# Minibinder mutations against a Yersinia pestis oxidoreductase

The target is an SDR family NAD(P)-dependent oxidoreductase from Yersinia pestis.

Target sequence: MNDHKKRPDLEKRPDLEKQSYPEKQSLSGKRALVTGAGQGIGAAIAEGLAATGAEVICTDISRERAAATAQALNAKGYNVRAEGLDVTDSAAIDALAAALPPLDVLG

Starting minibinder: SRYALEGERLPDGSVEGRGYDRETGRLLFRIRLRGSDPERDYRRFAVLMQFLREAPDPRPADAAAAARAAMRAVR

Folding the sequences together gives this model.
Amino acid sequence: MNDHKKRPDLEKRPDLEKQSYPEKQSLSGKRALVTGAGQGIGAAIAEGLAATGAEVICTDISRERAAATAQALNAKGYNVRAEGLDVTDSAAIDALAAALPPLDVLG
Amino acid sequence: SRYALEGERLPDGSVEGRGYDRETGRLLFRIRLRGSDPERDYRRFAVLMQFLREAPDPRPADAAAAARAAMRAVR
Repeated sequence: MNDHKKRPDLEKRPDLEKQSYPEKQSLSGKRALVTGAGQGIGAAIAEGLAATGAEVICTDISRERAAATAQALNAKGYNVRAEGLDVTDSAAIDALAAALPPLDVLG
Repeated sequence: SRYALEGERLPDGSVEGRGYDRETGRLLFRIRLRGSDPERDYRRFAVLMQFLREAPDPRPADAAAAARAAMRAVR
């Protein structure tokens, strides 16, 4: 399914396959960037991703809130970094993603 | 759902999701996920977005669990 228009949404029924996958849990060797991760649902998504073994870069317009999220998740043994970023600043987000090591394998 | 959601595949193979406050239209969060398999990453991302779309007001713990489950459900 190619989508050259921005908005048909994700409900284009990807066949997620009704199989159960009981174990292989990990995003080991993967990286995720979550903006708005200083609080609320963004922080929760960052936690869920980090719990699967992914390295998560938490960002927030308040660097202090992003750092607090990262500190809390690292205290749980996850692998999380913090950066200050405006969620609306696509150029800054692109620059951050490009300046870091690739958002996939760490080893 | 209290969120309006968008999703997009990016040219570098990563996926981005964006969540807006439905009442104010304010952009609240963006998620970029990239692993070694863009199609798997997209399917995993789609599962997470579906949870967010279907849950009227997900609690933080529910969203965290959905993120974990999405990564496990799609190989």

All structures and binding effects described here are computed, and none is measured.

## Step 1: A46F and R75M

Mutating A to F at position 46 and R to M at position 75 is predicted to be deleterious. Neither binder position touches the target steadily, before or after. The pose shifts, separating binder P58 from target I41 and binder R68 from target T52, so the cost may be indirect. The starting design remains the baseline.

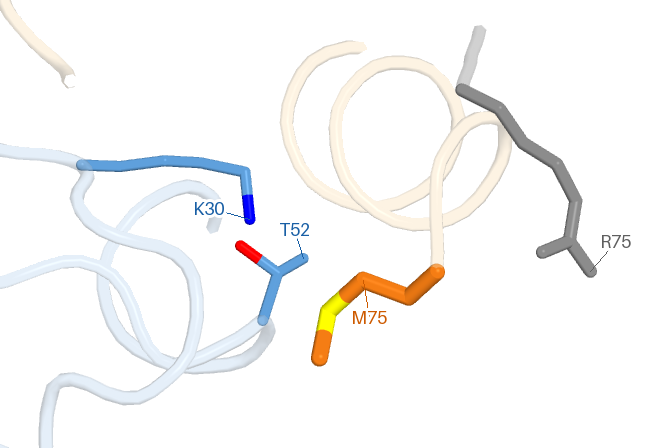
R75M near target K30 and T52, with the old binder overlaid on the new pose (old side chain gray, new orange, target residues blue). Each close-up shows one of several predicted models, with close polar atoms joined by dashes; only those that persist from model to model count as bonds in the text.

## Step 2: F29Y

With F to Y at position 29, the design is less likely to bind, by the model. Binder F29, in the third strand, packs against target I41, whereas the variant has no reliable pose. The added hydroxyl may be hard to bury against this nonpolar surface. F29 stays.

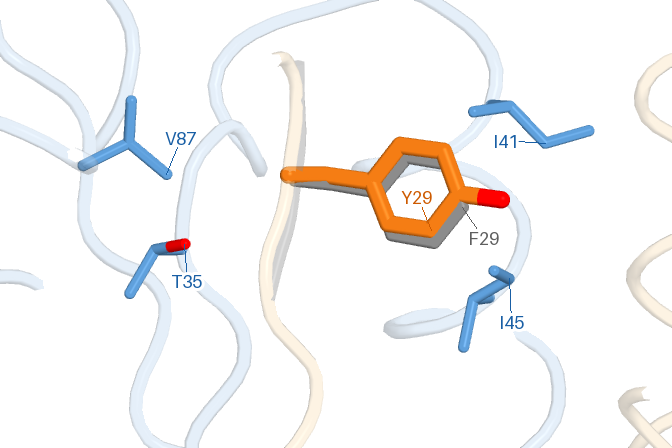
F29Y overlaid on the earlier pose, with target T35, I41, I45 and V87.

## Step 3: R30A, I31V and F51E

Together, R to A at position 30, I to V at position 31 and F to E at position 51 are predicted to be deleterious. In the baseline, binder R30 pairs with the backbone of target T35 and hydrogen bonds to target V87 and S90. Binder I31 rests on target V34 and I45, while binder F51 has no steady partner. The variant cannot be placed confidently and is discarded, with no single mutation identifiable as the cause.

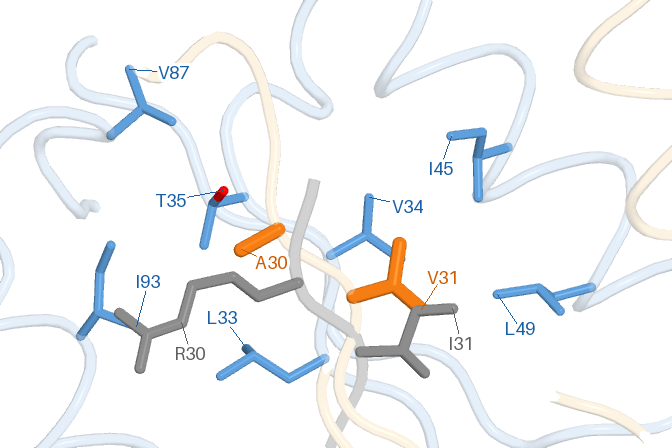
R30A and I31V with target L33, V34, T35, I45, L49, V87 and I93.

## Step 4: R75A

R to A at position 75 is predicted to be neutral. The binder's last residue makes no lasting target contact in either form, so its charge appears dispensable, although the pose moves. The baseline is unchanged.

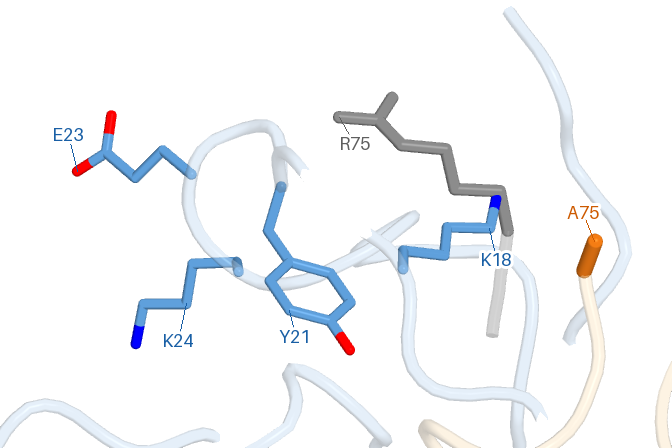
R75A with target K18, Y21, E23 and K24.

## Step 5: R59T

The model finds binding about equally likely after R to T at position 59. Binder R59, in a loop, has no steady contact, and T59 only grazes target I41 in a shifted pose. So light a touch seems to add little, and R59 is retained.

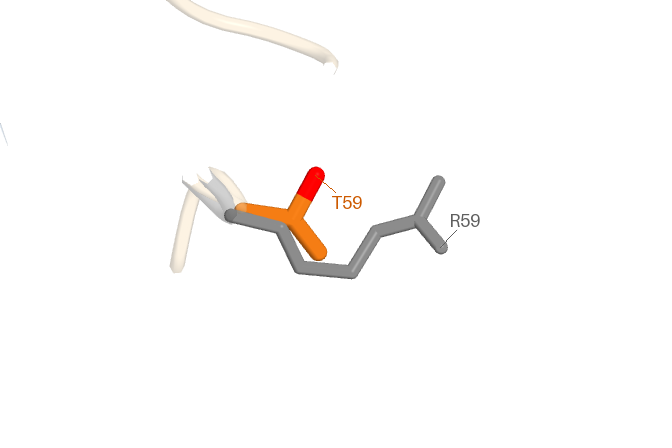
R59T, with no target residue close enough to draw.

## Step 6: R30A, R34F and A69Y

Combining R to A at position 30, R to F at position 34 and A to Y at position 69 is predicted to be beneficial. Binder A30 gives up the arginine's contacts with target V87, S90 and I93 but keeps the backbone hydrogen bonds to target T35. Binder R34 only brushes target K30, R31 and L103, whereas F34 pairs with the backbone of target R31 and packs against R31, A32, L33 and A97. Binder position 69 stays out of contact.

As the pose shifts, binder L52 leaves target I41, and binder E16 approaches the like-charged target D94. Longer strand pairing and an uncharged ring beside basic target residues could explain the gain, but no mutation is isolated. All three enter the baseline.

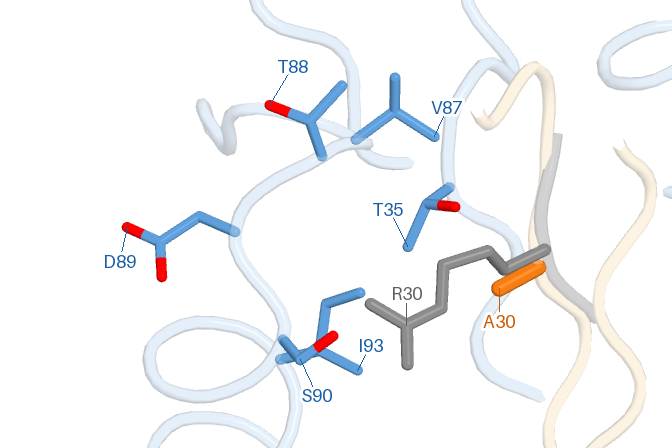
R30A with target T35, V87, T88, D89, S90 and I93.

## Step 7: L27K, F34Y and R72K

The predicted effect of L to K at position 27, F to Y at position 34 and R to K at position 72 is neutral. Binder K27 keeps target V87 but loses T88. Binder Y34 holds target R31 while releasing A32, L33 and A97. In exchange, binder K72 settles on target T52, binder L52 regains target I41, and binder E16 moves away from target D94. These effects may cancel, and none of the mutations is kept.

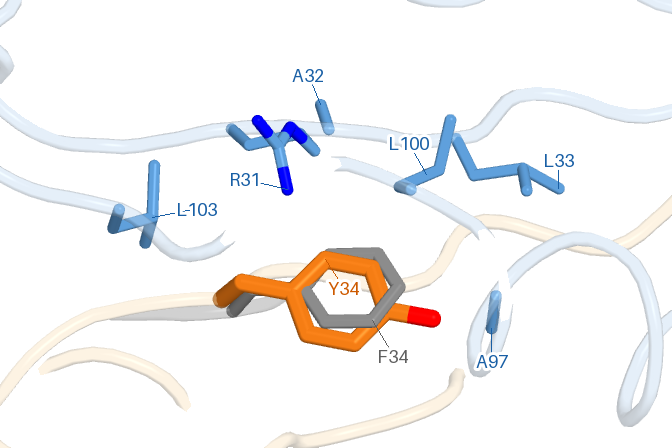
F34Y with target R31, A32, L33, A97, L100 and L103.

## Step 8: D41E and A67I

D to E at position 41 with A to I at position 67 makes binding less likely, by the model. Binder D41, in the first helix, forms a salt bridge with target K30, which E41 hardly reaches. In the second helix, binder I67 meets the same target residues as A67: I45, G48 and L49. The pose shifts, and binder F34 loses target A32 and L33. Either the lost bridge or extra bulk between the helices could be responsible. The baseline stands.

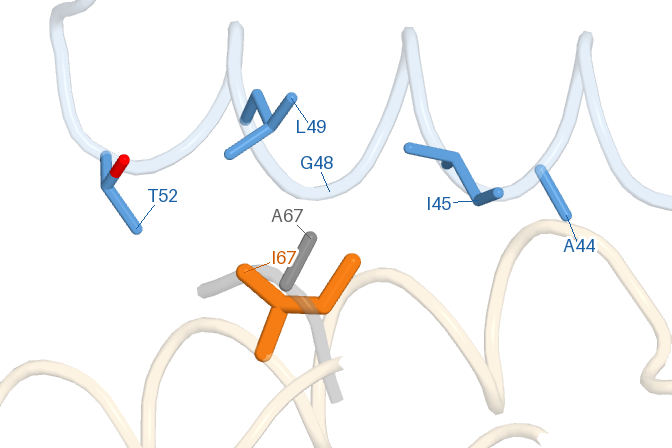
A67I with target A44, I45, G48, L49 and T52, the old binder overlaid on the new pose.

## Step 9: F51E

Alone, F to E at position 51 is predicted to be neutral and is not adopted. Neither side chain engages the target steadily. Since the baseline also tolerates A30, suspicion for step 3 falls on the shortening of binder I31, although the backgrounds differ.

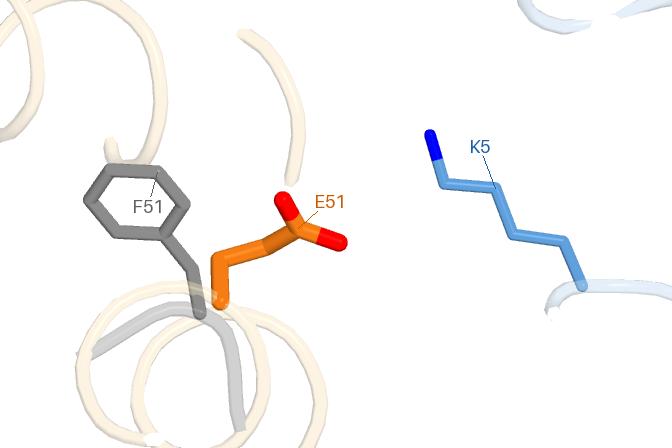
F51E near target K5, the old binder overlaid on the new pose.

## Step 10: A63S and M71L

The design is less likely to bind, by the model, with A to S at position 63 and M to L at position 71. Binder A63 packs against target I41, but the more polar S63 only skims I41 and A44. Binder L71 keeps target L49 and T52 and trades target K30 for L27 as the pose moves. Serine may suit the nonpolar patch poorly, or branched leucine may fit less well than flexible methionine. Both mutations are dropped.

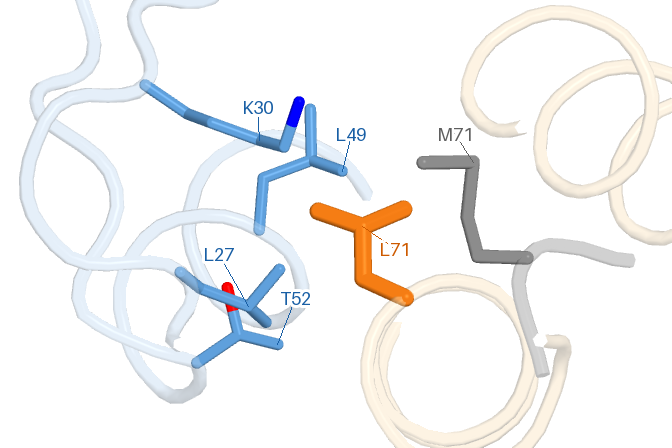
M71L with target L27, K30, L49 and T52.

## Step 11: A64R

A to R at position 64 is neutral in the prediction. Binder R64 preserves the alanine's contact with target A44 and adds a salt bridge to target E47, with a shift in pose. Exposed ion pairs often yield little because they compete with water, which may apply here. The baseline keeps A64.

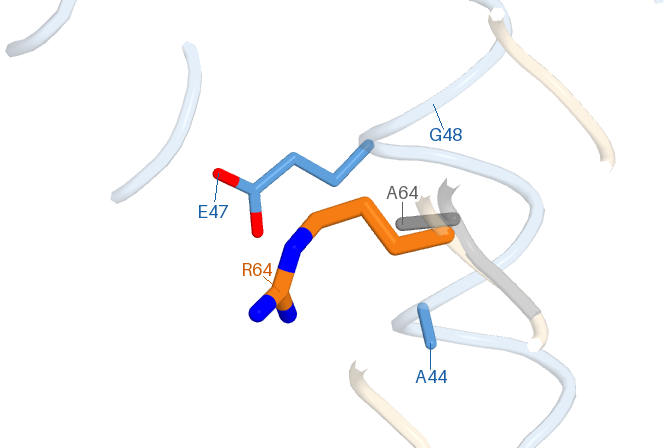
A64R with target A44, E47 and G48.

## Step 12: L28V

L to V at position 28 is predicted to be strongly beneficial and joins the baseline. Its own contacts do not explain this: binder L28 grazes target T35, G36 and V87, and V28 only the first two. Elsewhere, binder S36 gains contact with target G29, and binder R40 and R44 no longer lie near the like-charged target K30. Valine favors β-strands, so it may steady the strand that pairs with the target.

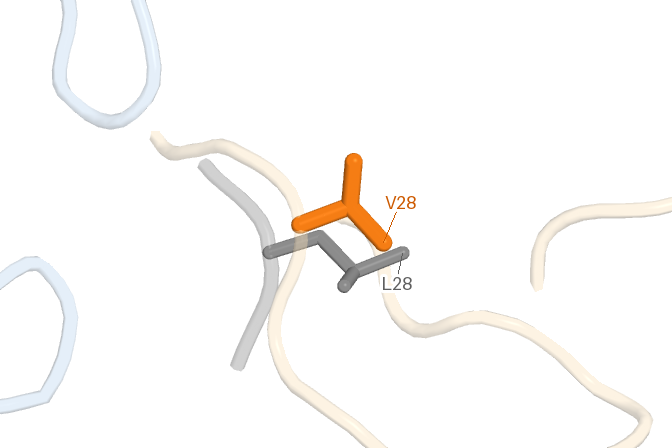
L28V, with no target residue close enough to draw.

## Step 13: A64R and R72E

With A to R at position 64 and R to E at position 72, the design is more likely to bind, by the model. Binder R64 again adds the salt bridge to target E47 while resting on target A44. Binder E72 packs against target T52, as R72 does. The earlier neutral result for R64 comes from a different baseline, so the gain cannot be assigned to E72. Both are carried forward.

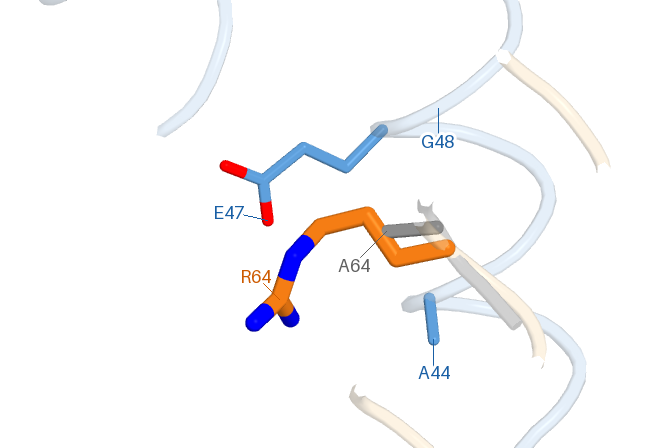
A64R with target A44, E47 and G48.

## Step 14: G7I and A55L

No clear change in binding is predicted for G to I at position 7 with A to L at position 55. Neither binder site contacts the target steadily, before or after. The pose shifts, gaining some packing, such as binder F34 on target A97, but losing the backbone bond between binder S36 and target G29. The baseline is retained.

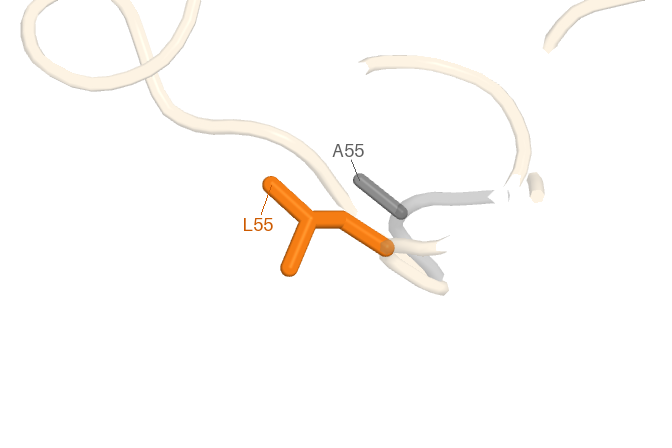
A55L, the old binder overlaid on the new pose, with no target residue close enough to draw.

## Step 15: R68Y

The model rates R to Y at position 68 as neutral. Both side chains lie across target G48, A51 and T52, suggesting that coverage matters more here than charge. Binder E72 gains a salt bridge to target K30 without net benefit. R68 stays.

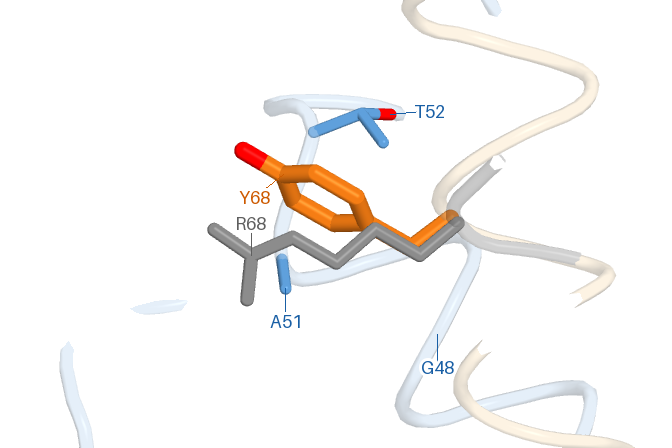
R68Y with target G48, A51 and T52.

## Step 16: R18A and R64K

R to A at position 18 with R to K at position 64 is predicted to be strongly deleterious. In the baseline, binder R18 on the second strand just reaches target S90, and binder R64 bridges to target E47. The variant has no trustworthy pose. These contacts hardly explain the loss, since earlier designs dock with alanine at position 64. R18 might support the binder's fold, but it is not tested alone. Neither mutation is kept.

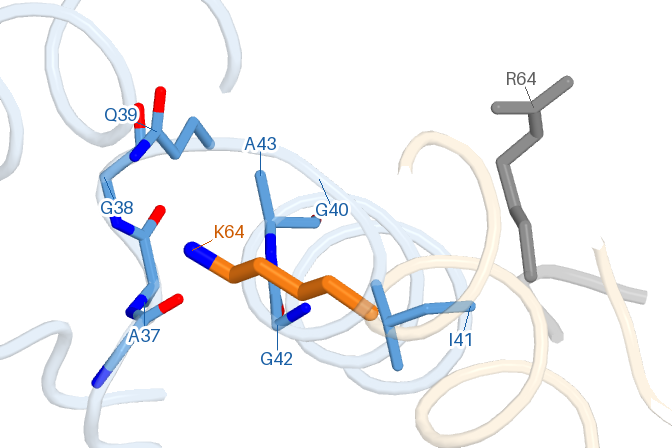
R64K overlaid on the earlier pose, with target residues G36 through A43.

## Step 17: E72R

Reverting E to R at position 72 is predicted to be neutral. The pose moves, but either residue packs against target T52. Charge seems unimportant here, which hints that binder R64 contributes to the gain in step 13. The baseline keeps E72.

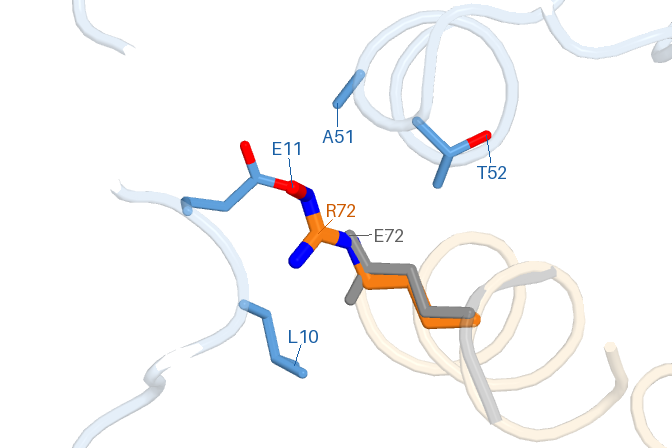
E72R with target L10, E11, A51 and T52, the old binder overlaid on the new pose.

## Step 18: F34Y and A63I

After F to Y at position 34 and A to I at position 63, binding is far less likely, by the model. Binder Y34 keeps target R31 but exchanges A32 and L33 for A97. Binder I63 touches target A44 and I45 as well as I41. The pose shifts, however, and binder S36, A67 and R68 lose their contacts with target G29, I45 and G48, respectively. Because Y34 also appears in the neutral step 7, isoleucine wedging the helices apart is the likelier cause, though unproven. Both are rejected.

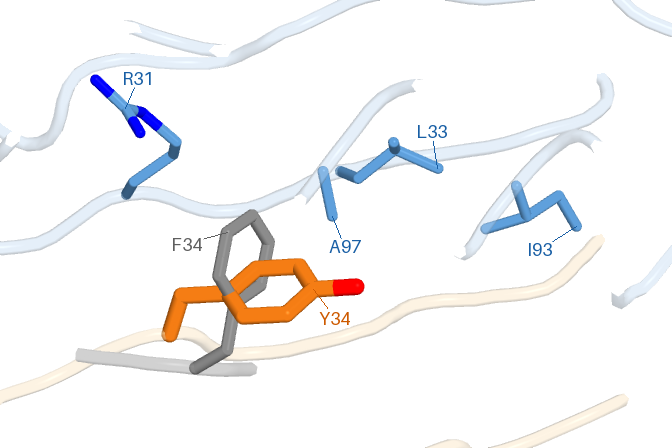
F34Y with target R31, L33, I93 and A97, the old binder overlaid on the new pose.

## The final design

The best design overall is the baseline from step 13. It carries V28, A30, F34, R64, Y69 and E72, has a confidently modelled interface, and is predicted to be far more likely to bind than the starting design.

Final minibinder: SRYALEGERLPDGSVEGRGYDRETGRLVFAIRLFGSDPERDYRRFAVLMQFLREAPDPRPADARAAARYAMEAVR

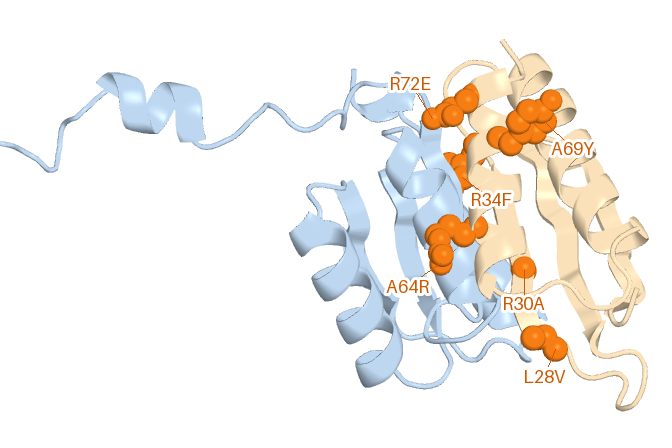
The final complex, with the target pale blue, the binder pale orange and side chains that differ from the start as orange spheres.

## What the predictions favor

The predictions favor a binder that extends the target's sheet and covers the neighboring helix. Binder A30, R32, F34 and S36 make backbone hydrogen bonds to target T35, L33, R31 and G29, respectively. Alanine suffices at position 30, R32 adds a salt bridge to target D94, and F34 supplies nonpolar packing. Valine is strongly preferred to leucine at position 28, despite little direct contact.

Target I41 and I45 call for hydrophobic partners, chiefly binder F29 and I31, with binder Y3 and P58 also covering I41. Along the binder's second helix, the favored pattern is alanine at positions 63 and 67, close against the target helix, and methionine at 71, over target L49 and T52. Longer residues suit the margins: arginine at 64 reaches target E47, position 68 accepts arginine or tyrosine, and position 72 accepts either charge.

The clearest mutation to avoid is tyrosine at binder position 29. Shortening I31, replacing A63, A67 or M71, lengthening D41 and changing R18 together with R64 also warrant caution, although each is tested only in combination. Extra contacts alone do not assure a predicted gain, especially when they disturb the strand pairing or helix packing.